Biochemist: The target is a replication initiator A N-terminal domain-containing protein from Eubacteriales, possibly just one domain: MKFNYIYGKQAEQYDYLYIPKAFMKEELFKSMTASAKIMYAVLMEKQQKSVEMGWIDEKDHAYILANIVAIGTELNWDEAEVLAAVEELERFGLVEIAEKSEDIKLYLKRFV

The starting antibody Fv is: VH: DVQLQESGPGLVKPSQSLSLTCTVTGYSITTILKLNWIRQFPGNKLEWMGYITYRGSTVYNPSLKSRISITRDTSKNQFFLQLNSVTTEDTATYYCAIFDFSKQYWGQGTLVTVSA VL: DIVLTQSPTIMSVSPGEKVTLTCSASSSVNIAFLYWYQQKPGSSPKVWIYSASRLASGVPARFSGSGSGTSYSLTISSMEAEDAASYFCLQESSTPYTFGGGTKLELK

This is the structural model for those sequences.
């Protein structure tokens, strides 16, 4: 595989995951692992599709259906690594687990 | 409410196998979770023995790996511990536990004594 | 394996005194997966503190937890008779999951 310099207009052509800078700045998140920060970004990306996917509950709360295997394929992580990252977010209060079946139904939380 | 109940023989002879059942009510063991066995020795030391996942894969404590087997029967909502070639050092109170993200559910424990 | 060390094995404390129990890890533990358990004779262990600092439901506010990396503590701001029990730390950061040896907290 060969890597080249970035030329002019090319810098904006990559797909990105957006990690909140607060995870790096706030004392509350100082102990959060890199894996959990990446997972939050992945879940936030999926959250943006919640209306399009019909993932809105009876109280107008948007949720996500997260497939652990599919996320693992996307990130090149094994299943245990994906699950541990989601568990960490849940323990930080950034994820609320609603249902578990073939997928995990969860609510992603924003901090204020 | 979620309840876990350990059952099995309270007395096992050395060199035989220890077999325990955990019966779960109020929660399906087919959801995303880990089904654990944990034991507590005389003198209160706790040891995690291993778990079986909702998909049926197992992880064992390396100290036990050649002797331990954890299995499940999803139709009965039960999971099982087998520990082979026991000695008196395996005398302990055995707990089953469900680890479900930050939530944990523990059984009451059952004492198993290994003696001739 | 991550070894969790709790010392002393037994601690005697007068009512109203501040109590600090310690748990030292042989290597770094992810703070999100550090637990404290309370156990009274004849009962199974109960989750008392999870994620190193979060109180389980029903746990009195006089309890608190802190720490990171390899050093963790459980504090009782003012000892009560009902707090006499054994306390264990647990890590779920990596398999095998491991418990500390426990500290038996007695009322003096």
């Amino acid at each position: 595989m060969k890597f080249n310099y970035i030329y002019g207009k090319q810098a904006e052509q990559y797909d990105y995951l957006y990690i909140p800078k607060a995870f790096m700045k706030e004392e509350l998140f100082k102990s959060m692992t890199a894996s959990a920060k990446i997972m939050y970004a992945v879940l936030m990306e999926k959250q943006q599709k919640s209306v399009e996917m019909g993932w809105i509950d009876e109280k107008d709360h948007a949720y996500i259906l997260a497939n652990i295997v599919a996320i693992g394929t996307e990130l090149n992580w094994d299943e245990a690594e994906v699950l541990a990252a989601v568990e960490e977010l849940e323990r930080f209060g950034l994820v609320e687990i609603a249902e578990k079946s073939e997928d995990i139904k969860l609510y992603l939380k924003r901090f204020v | 409410d979620v309840q876990l109940q350990e059952s099995g023989p309270g007395l096992v002879k050395p060199s035989q196998s220890l077999s325990l059942t955990c019966t779960v009510t109020g929660y399906s063991i087919t959801t995303i979770l880990k089904l654990n066995w944990i034991r507590q020795f005389p003198g209160n030391k706790l040891e995690w023995m291993g778990y079986i996942t909702y998909r049926g894969s197992t992880v064992y404590n390396p100290s036990l790996k050649s002797r331990i087997s954890i299995t499940r029967d999803t139709s009965k909502n039960q999971f099982f511990l087998q520990l082979n070639s026991v000695t008196t050092e395996d005398t302990a109170t055995y707990y089953c536990a469900i680890f479900d993200f930050s939530k944990q559910y523990w059984g009451q424990g059952t004492l198993v004594t290994v003696s001739a | 394996d991550i070894v969790l060390t709790q010392s002393p094995t037994i601690m005697s404390v007068s009512p109203g005194e501040k109590v600090t129990l310690t748990c030292s890890a042989s290597s770094s533990v992810n703070i999100a997966f550090l637990y404290w358990y309370q156990q009274k004779p004849g009962s199974s262990p109960k989750v008392w503190i999870y994620s190193a600092s979060r109180l389980a439901s029903g746990v009195p506010a006089r309890f608190s937890g802190s720490g990171s990396g390899t050093s963790y503590s459980l504090t009782i701001s003012s000892m009560e008779a009902e707090d006499a029990a054994s306390y264990f730390c647990l890590q779920e950061s990596s398999t095998p999951y491991t418990f500390g040896g426990g500290t038996k907290l007695e009322l003096k």

Where do they meet?

Structural biologist: Mainly along the target's helical stretch from Glu79 to Phe92, and at Lys100 on a strand. Structures and binding changes alike are computed predictions, not measurements. H: and L: mark the antibody's heavy and light chains, each numbered sequentially; unprefixed residues are the target's.

Biochemist: What does H:aspartate 100 to asparagine do, in CDR-H3?

Structural biologist: It is predicted to impair binding. H:Asp100 forms a salt bridge with Lys100. Asparagine keeps the shape but drops the charge, which may explain why the variant has no dependable placement.

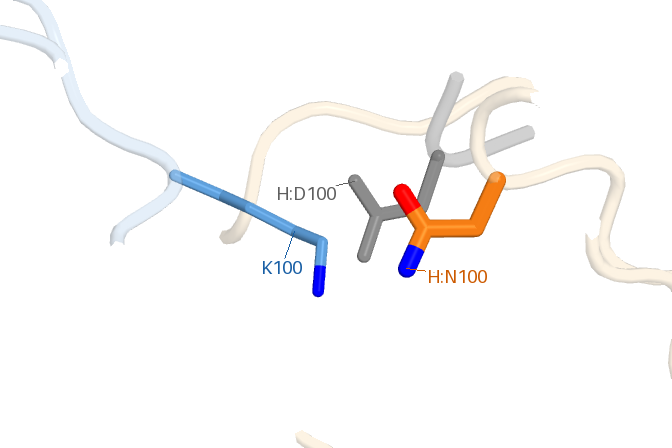
H:aspartate 100 to asparagine beside Lys100, with the old side chain gray, the new orange and target residues blue. The close-ups each come from a single predicted structure, whose polar contacts are dashed; the description keeps to bonds found in a majority of the models.

Biochemist: And L:phenylalanine 33 to alanine, L:tyrosine 35 to arginine and L:serine 51 to aspartate together?

Structural biologist: That variant comes out far behind in the prediction, its position uncertain. In the baseline, L:Phe33 lies against Glu87, Glu88 and Arg91, L:Tyr35 hydrogen-bonds to Arg91, and L:Ser51 grazes it. Losing a ring or setting arginine against arginine could hurt, but the effects are inseparable.

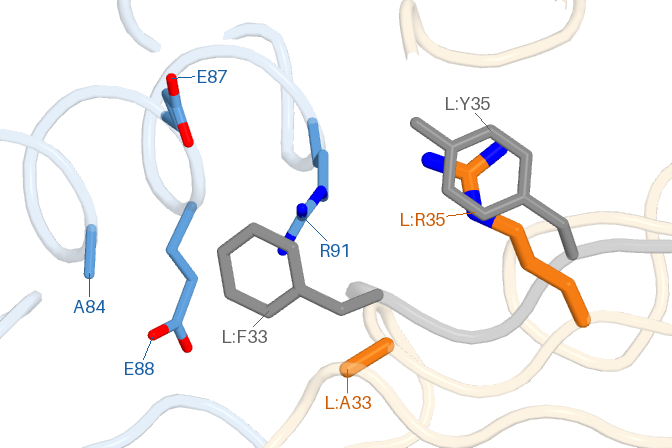
L:phenylalanine 33 to alanine and L:tyrosine 35 to arginine near Glu87, Glu88 and Arg91.

Biochemist: What about H:phenylalanine 101 to valine?

Structural biologist: It is predicted to be neutral, so the baseline stays. The ring touches Leu83, Val86, Glu87, Glu90, Ile97 and Lys100; valine reaches only Glu90 and Arg91. The antibody shifts, losing the H:Tyr27 and H:Ile32 contacts, while H:Thr31 meets Glu99, H:Lys34 meets Glu87 and H:Tyr54 meets Ile104. Those gains may compensate.

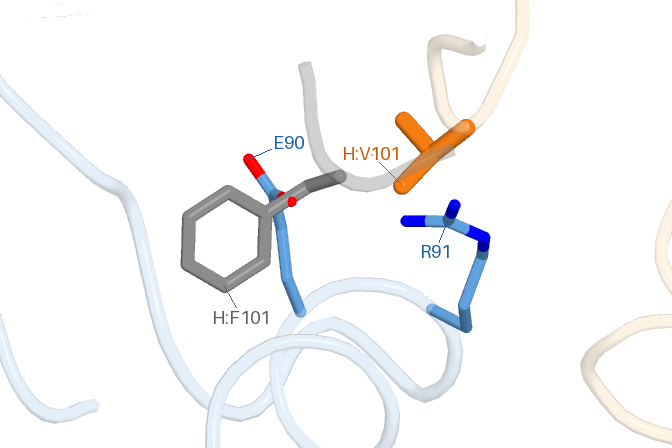
H:phenylalanine 101 to valine near Glu90 and Arg91, with the old binder superimposed on the new pose.

Biochemist: And L:phenylalanine 33 to valine, alone?

Structural biologist: Affinity is expected to fall sharply, and no reliable arrangement emerges. Valine is hydrophobic but short, probably too short to cover Glu87, Glu88 and Arg91 as the ring does.

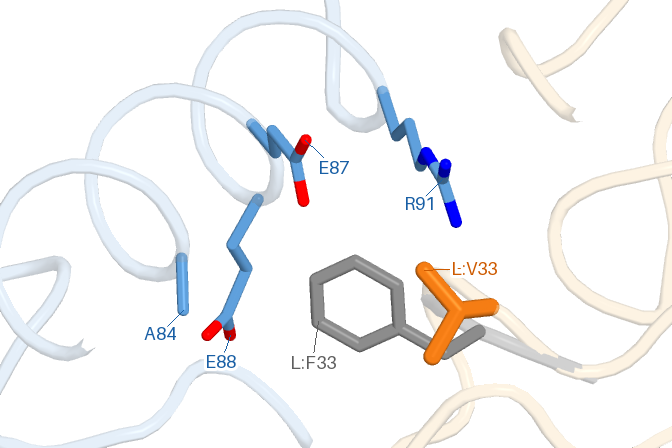
L:phenylalanine 33 to valine, overlaid on the earlier pose near Glu87, Glu88 and Arg91.

Biochemist: How does H:aspartate 100 to glycine fare?

Structural biologist: It is predicted to be strongly deleterious, leaving the docking unresolved. Glycine offers Lys100 no charge and may also loosen the loop.

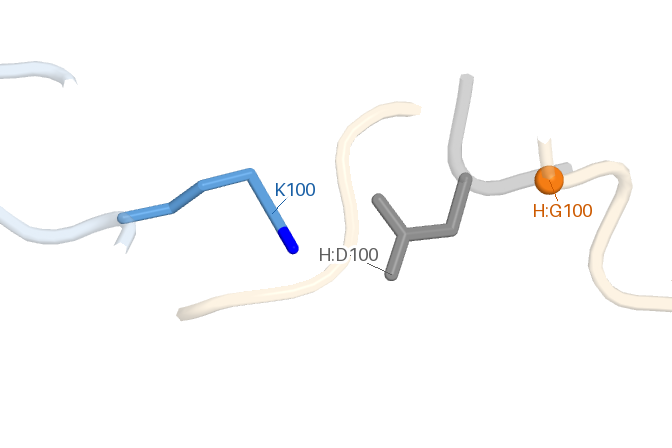
H:aspartate 100 to glycine, overlaid on the earlier pose beside Lys100.

Biochemist: In CDR-H2, what about H:arginine 55 to asparagine?

Structural biologist: The prediction puts it far behind, with no settled orientation. H:Arg55 rests against Glu79 and forms a salt bridge with it. A short, neutral amide presumably replaces neither the reach nor the charge.

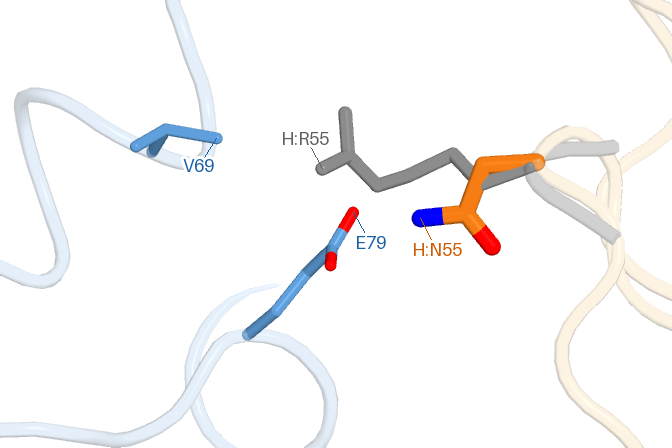
H:arginine 55 to asparagine, overlaid on the earlier pose near Val69 and Glu79.

Biochemist: And H:aspartate 100 to alanine?

Structural biologist: That is expected to reduce affinity, and placement is again doubtful. Asparagine, glycine and alanine all lack the charge that pairs with Lys100, suggesting that the salt bridge matters.

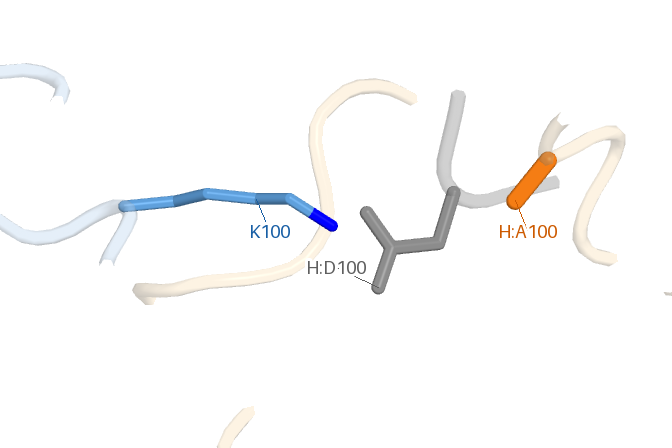
H:aspartate 100 to alanine beside Lys100.

Biochemist: What happens with L:phenylalanine 33 to tyrosine?

Structural biologist: It is predicted to improve binding and becomes the baseline. The ring keeps Glu88 and Arg91 but leaves Glu87. Elsewhere, L:Asn30 gains hydrogen bonds to Ser31, and H:Tyr54 takes over Leu83 from H:Phe101. Unlike valine, tyrosine preserves a broad aromatic face. Its hydroxyl has no evident partner, so the benefit may come from these adjustments.

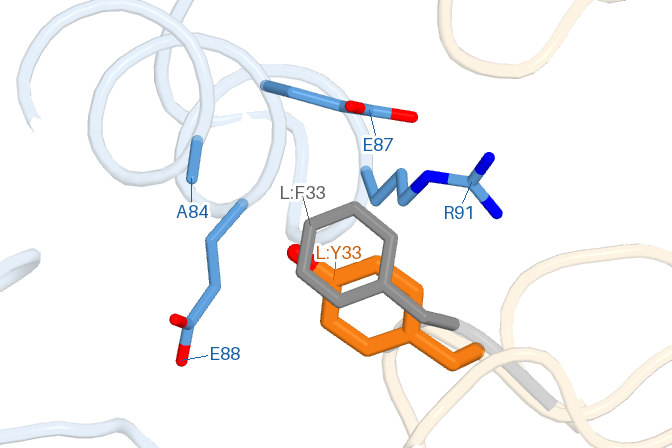
L:phenylalanine 33 to tyrosine near Glu87, Glu88 and Arg91.

Biochemist: And H:tyrosine 27 to glutamine, in CDR-H1?

Structural biologist: It is predicted to impair binding severely, with no trustworthy fit. H:Tyr27 only brushes Lys100 in this baseline, so its contacts don't explain the loss. Perhaps the ring supports its own loop.

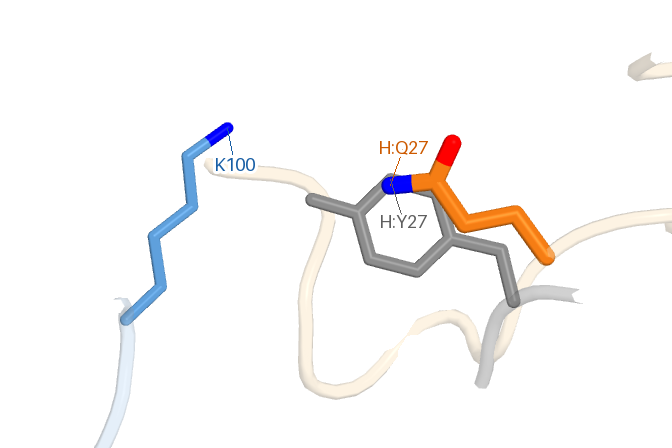
H:tyrosine 27 to glutamine beside Lys100.

Biochemist: What of H:isoleucine 32 to leucine, L:asparagine 30 to histidine and L:tyrosine 35 to glutamate?

Structural biologist: Together they come out far behind in the prediction, and the complex is poorly defined. In the baseline, H:Ile32 contacts Leu83 and Ile104, L:Asn30 hydrogen-bonds to Ser31 and Glu88, and L:Tyr35 bonds to Arg91. Disturbing any of these could be responsible.

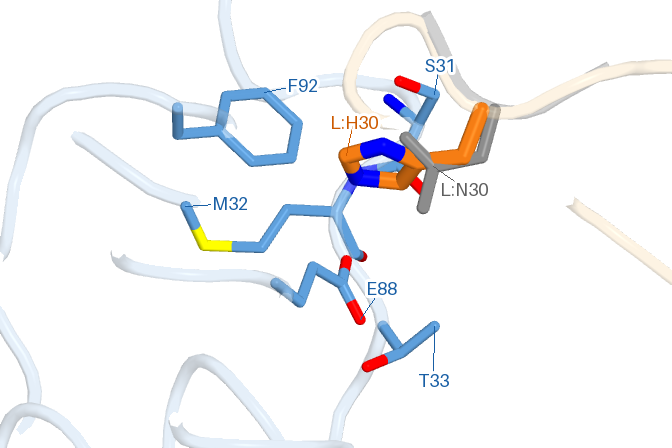
L:asparagine 30 to histidine, overlaid on the earlier pose near Ser31, Glu88 and Phe92.

Biochemist: In CDR-L3, how about L:glutamate 92 to aspartate?

Structural biologist: This edit is expected to enhance affinity and joins the baseline. Glutamate pairs with Arg91 but sits near the like-charged Glu87. The shorter aspartate keeps the salt bridge without that close approach, probably easing repulsion, although H:Phe101 loses Val86.

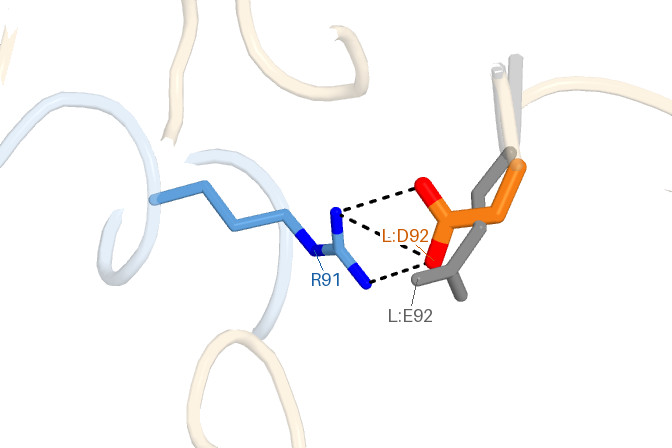
L:glutamate 92 to aspartate beside Arg91.

Biochemist: And H:threonine 30 to serine, H:isoleucine 32 to methionine and L:tyrosine 35 to glutamine?

Structural biologist: The combination is predicted to be beneficial, and all three carry forward. Isoleucine's side chain touches Leu83 in the preceding baseline; the longer, flexible methionine also reaches Ile68 and Ile104, keeping the backbone bond to Lys100. L:Gln35 retains the hydrogen bond to Arg91 without the ring's packing, and H:Phe101 regains Val86. Neither residue at H:30 makes steady contact. Fuller hydrophobic packing is a plausible reason, but no edit is isolated.

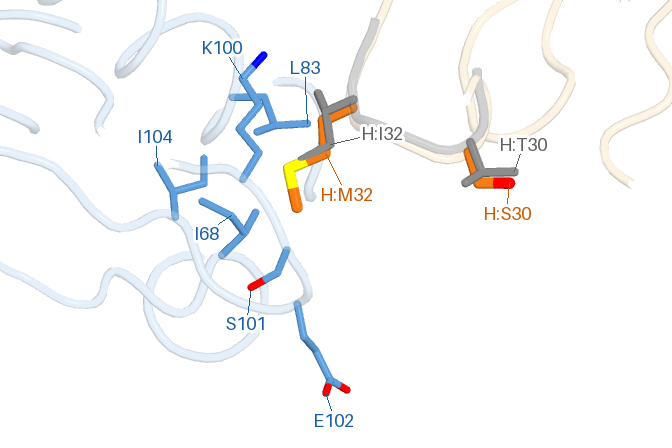
H:isoleucine 32 to methionine and H:threonine 30 to serine near Ile68, Leu83, Lys100 and Ile104.

Biochemist: What does H:threonine 31 to serine do?

Structural biologist: Predicted binding is essentially unchanged, and threonine stays. Serine lacks the methyl group and loses steady contact with Lys100, suggesting that this packing contributes little.

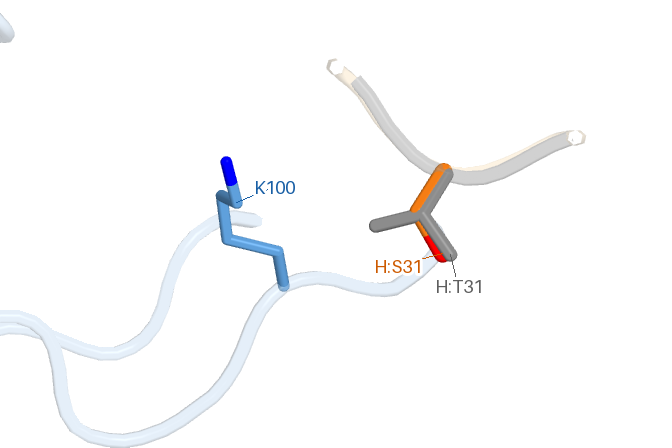
H:threonine 31 to serine beside Lys100.

Biochemist: And H:threonine 31 to glutamate, H:tyrosine 54 to lysine and L:asparagine 30 to tyrosine?

Structural biologist: They are expected to reduce affinity greatly, and yield no convincing complex. H:Thr31 touches Lys100, while H:Tyr54 bonds to Glu79 and lies on Leu83. The new charges look complementary, but lysine sacrifices the ring, and tyrosine may crowd L:Asn30's place by Ser31 and Glu88. The cause remains open.

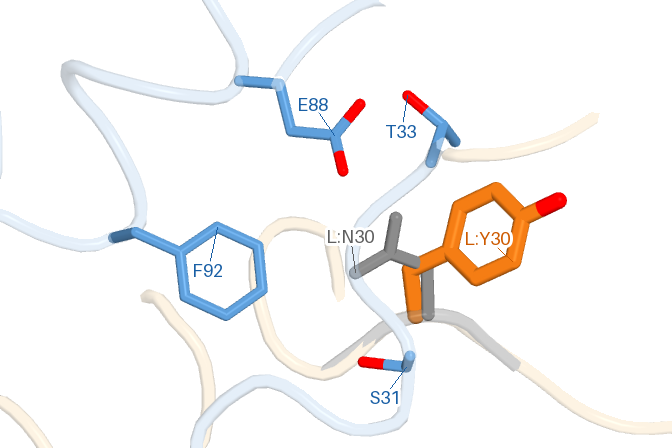
L:asparagine 30 to tyrosine, overlaid on the earlier pose near Ser31, Glu88 and Phe92.

Biochemist: What about L:asparagine 30 to aspartate by itself?

Structural biologist: It is predicted to be highly deleterious, with the docking uncertain. Asparagine's amide can donate hydrogen bonds to Ser31 and Glu88. Aspartate cannot, and it probably repels Glu88.

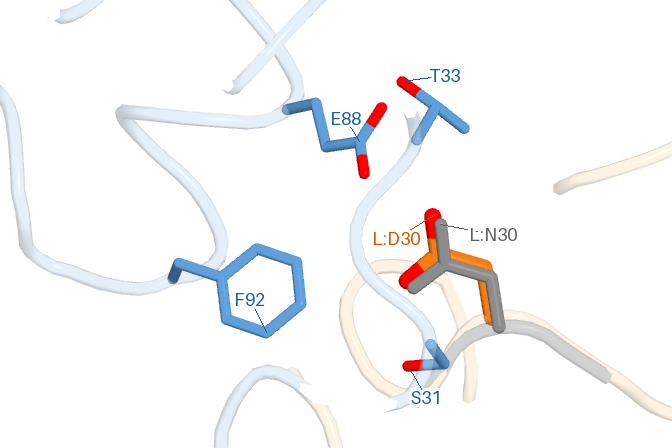
L:asparagine 30 to aspartate, overlaid on the earlier pose near Ser31, Glu88 and Phe92.

Biochemist: And H:threonine 31 to asparagine, L:asparagine 30 to threonine and L:arginine 54 to phenylalanine?

Structural biologist: That variant comes out behind in the prediction. H:Asn31 scarcely reaches Lys100, though H:Met32 now packs there. L:Thr30 keeps the bond to Ser31's backbone and touches Phe92, but loses the bonds to the Ser31 and Glu88 side chains. L:Phe54 rests on Phe92, giving up arginine's bonds to the Glu90 and Arg91 backbone. The added packing apparently fails to repay the lost hydrogen bonds.

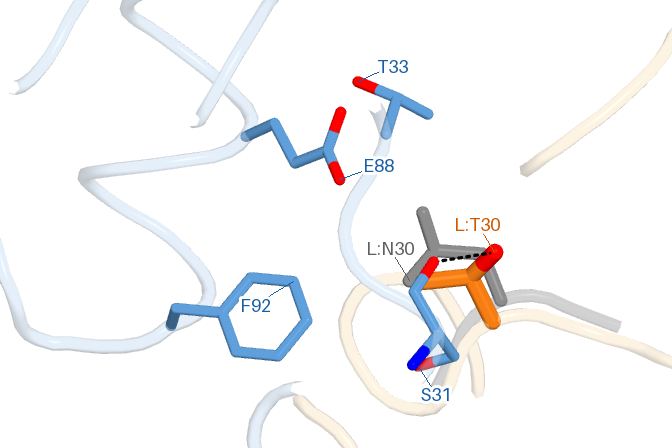
L:asparagine 30 to threonine near Ser31, Glu88 and Phe92.

Biochemist: Which design is best overall?

Structural biologist: The one carrying H:Ser30, H:Met32, L:Tyr33, L:Gln35 and L:Asp92. It comes out far ahead of the start in the prediction, with a confidently modelled interface.

Its sequence is: VH: DVQLQESGPGLVKPSQSLSLTCTVTGYSISTMLKLNWIRQFPGNKLEWMGYITYRGSTVYNPSLKSRISITRDTSKNQFFLQLNSVTTEDTATYYCAIFDFSKQYWGQGTLVTVSA VL: DIVLTQSPTIMSVSPGEKVTLTCSASSSVNIAYLQWYQQKPGSSPKVWIYSASRLASGVPARFSGSGSGTSYSLTISSMEAEDAASYFCLQDSSTPYTFGGGTKLELK

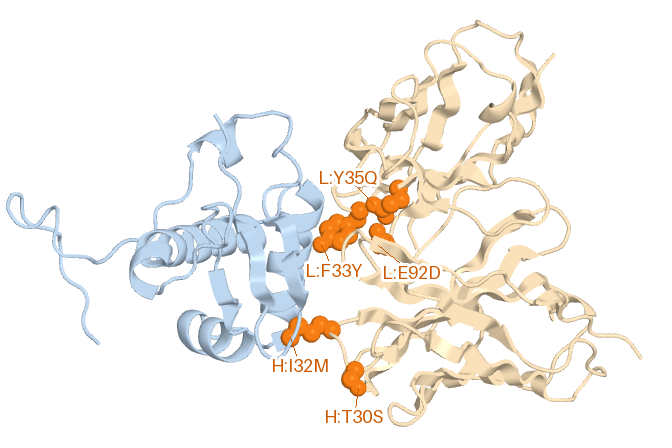
The final complex, target pale blue and binder pale orange, with side chains differing from the start as orange spheres.

Biochemist: So what does this target want?

Structural biologist: The predictions favor opposite charges at H:Asp100 for Lys100, H:Arg55 for Glu79 and L:Asp92 for Arg91, the last short enough to avoid Glu87. They favor an aromatic ring at L:33, preferably tyrosine, against Glu88 and Arg91, and asparagine at L:30 for Ser31 and Glu88. H:Met32 on the hydrophobic patch and L:Gln35 bonding to Arg91 have support only in combination. H:31 tolerates serine, and H:101 tolerates valine with a shifted pose.

They argue against neutralizing H:Asp100 or H:Arg55, shrinking L:33, placing an acid beside Glu88, or trading H:Tyr27 for glutamine, however slight its contact looks.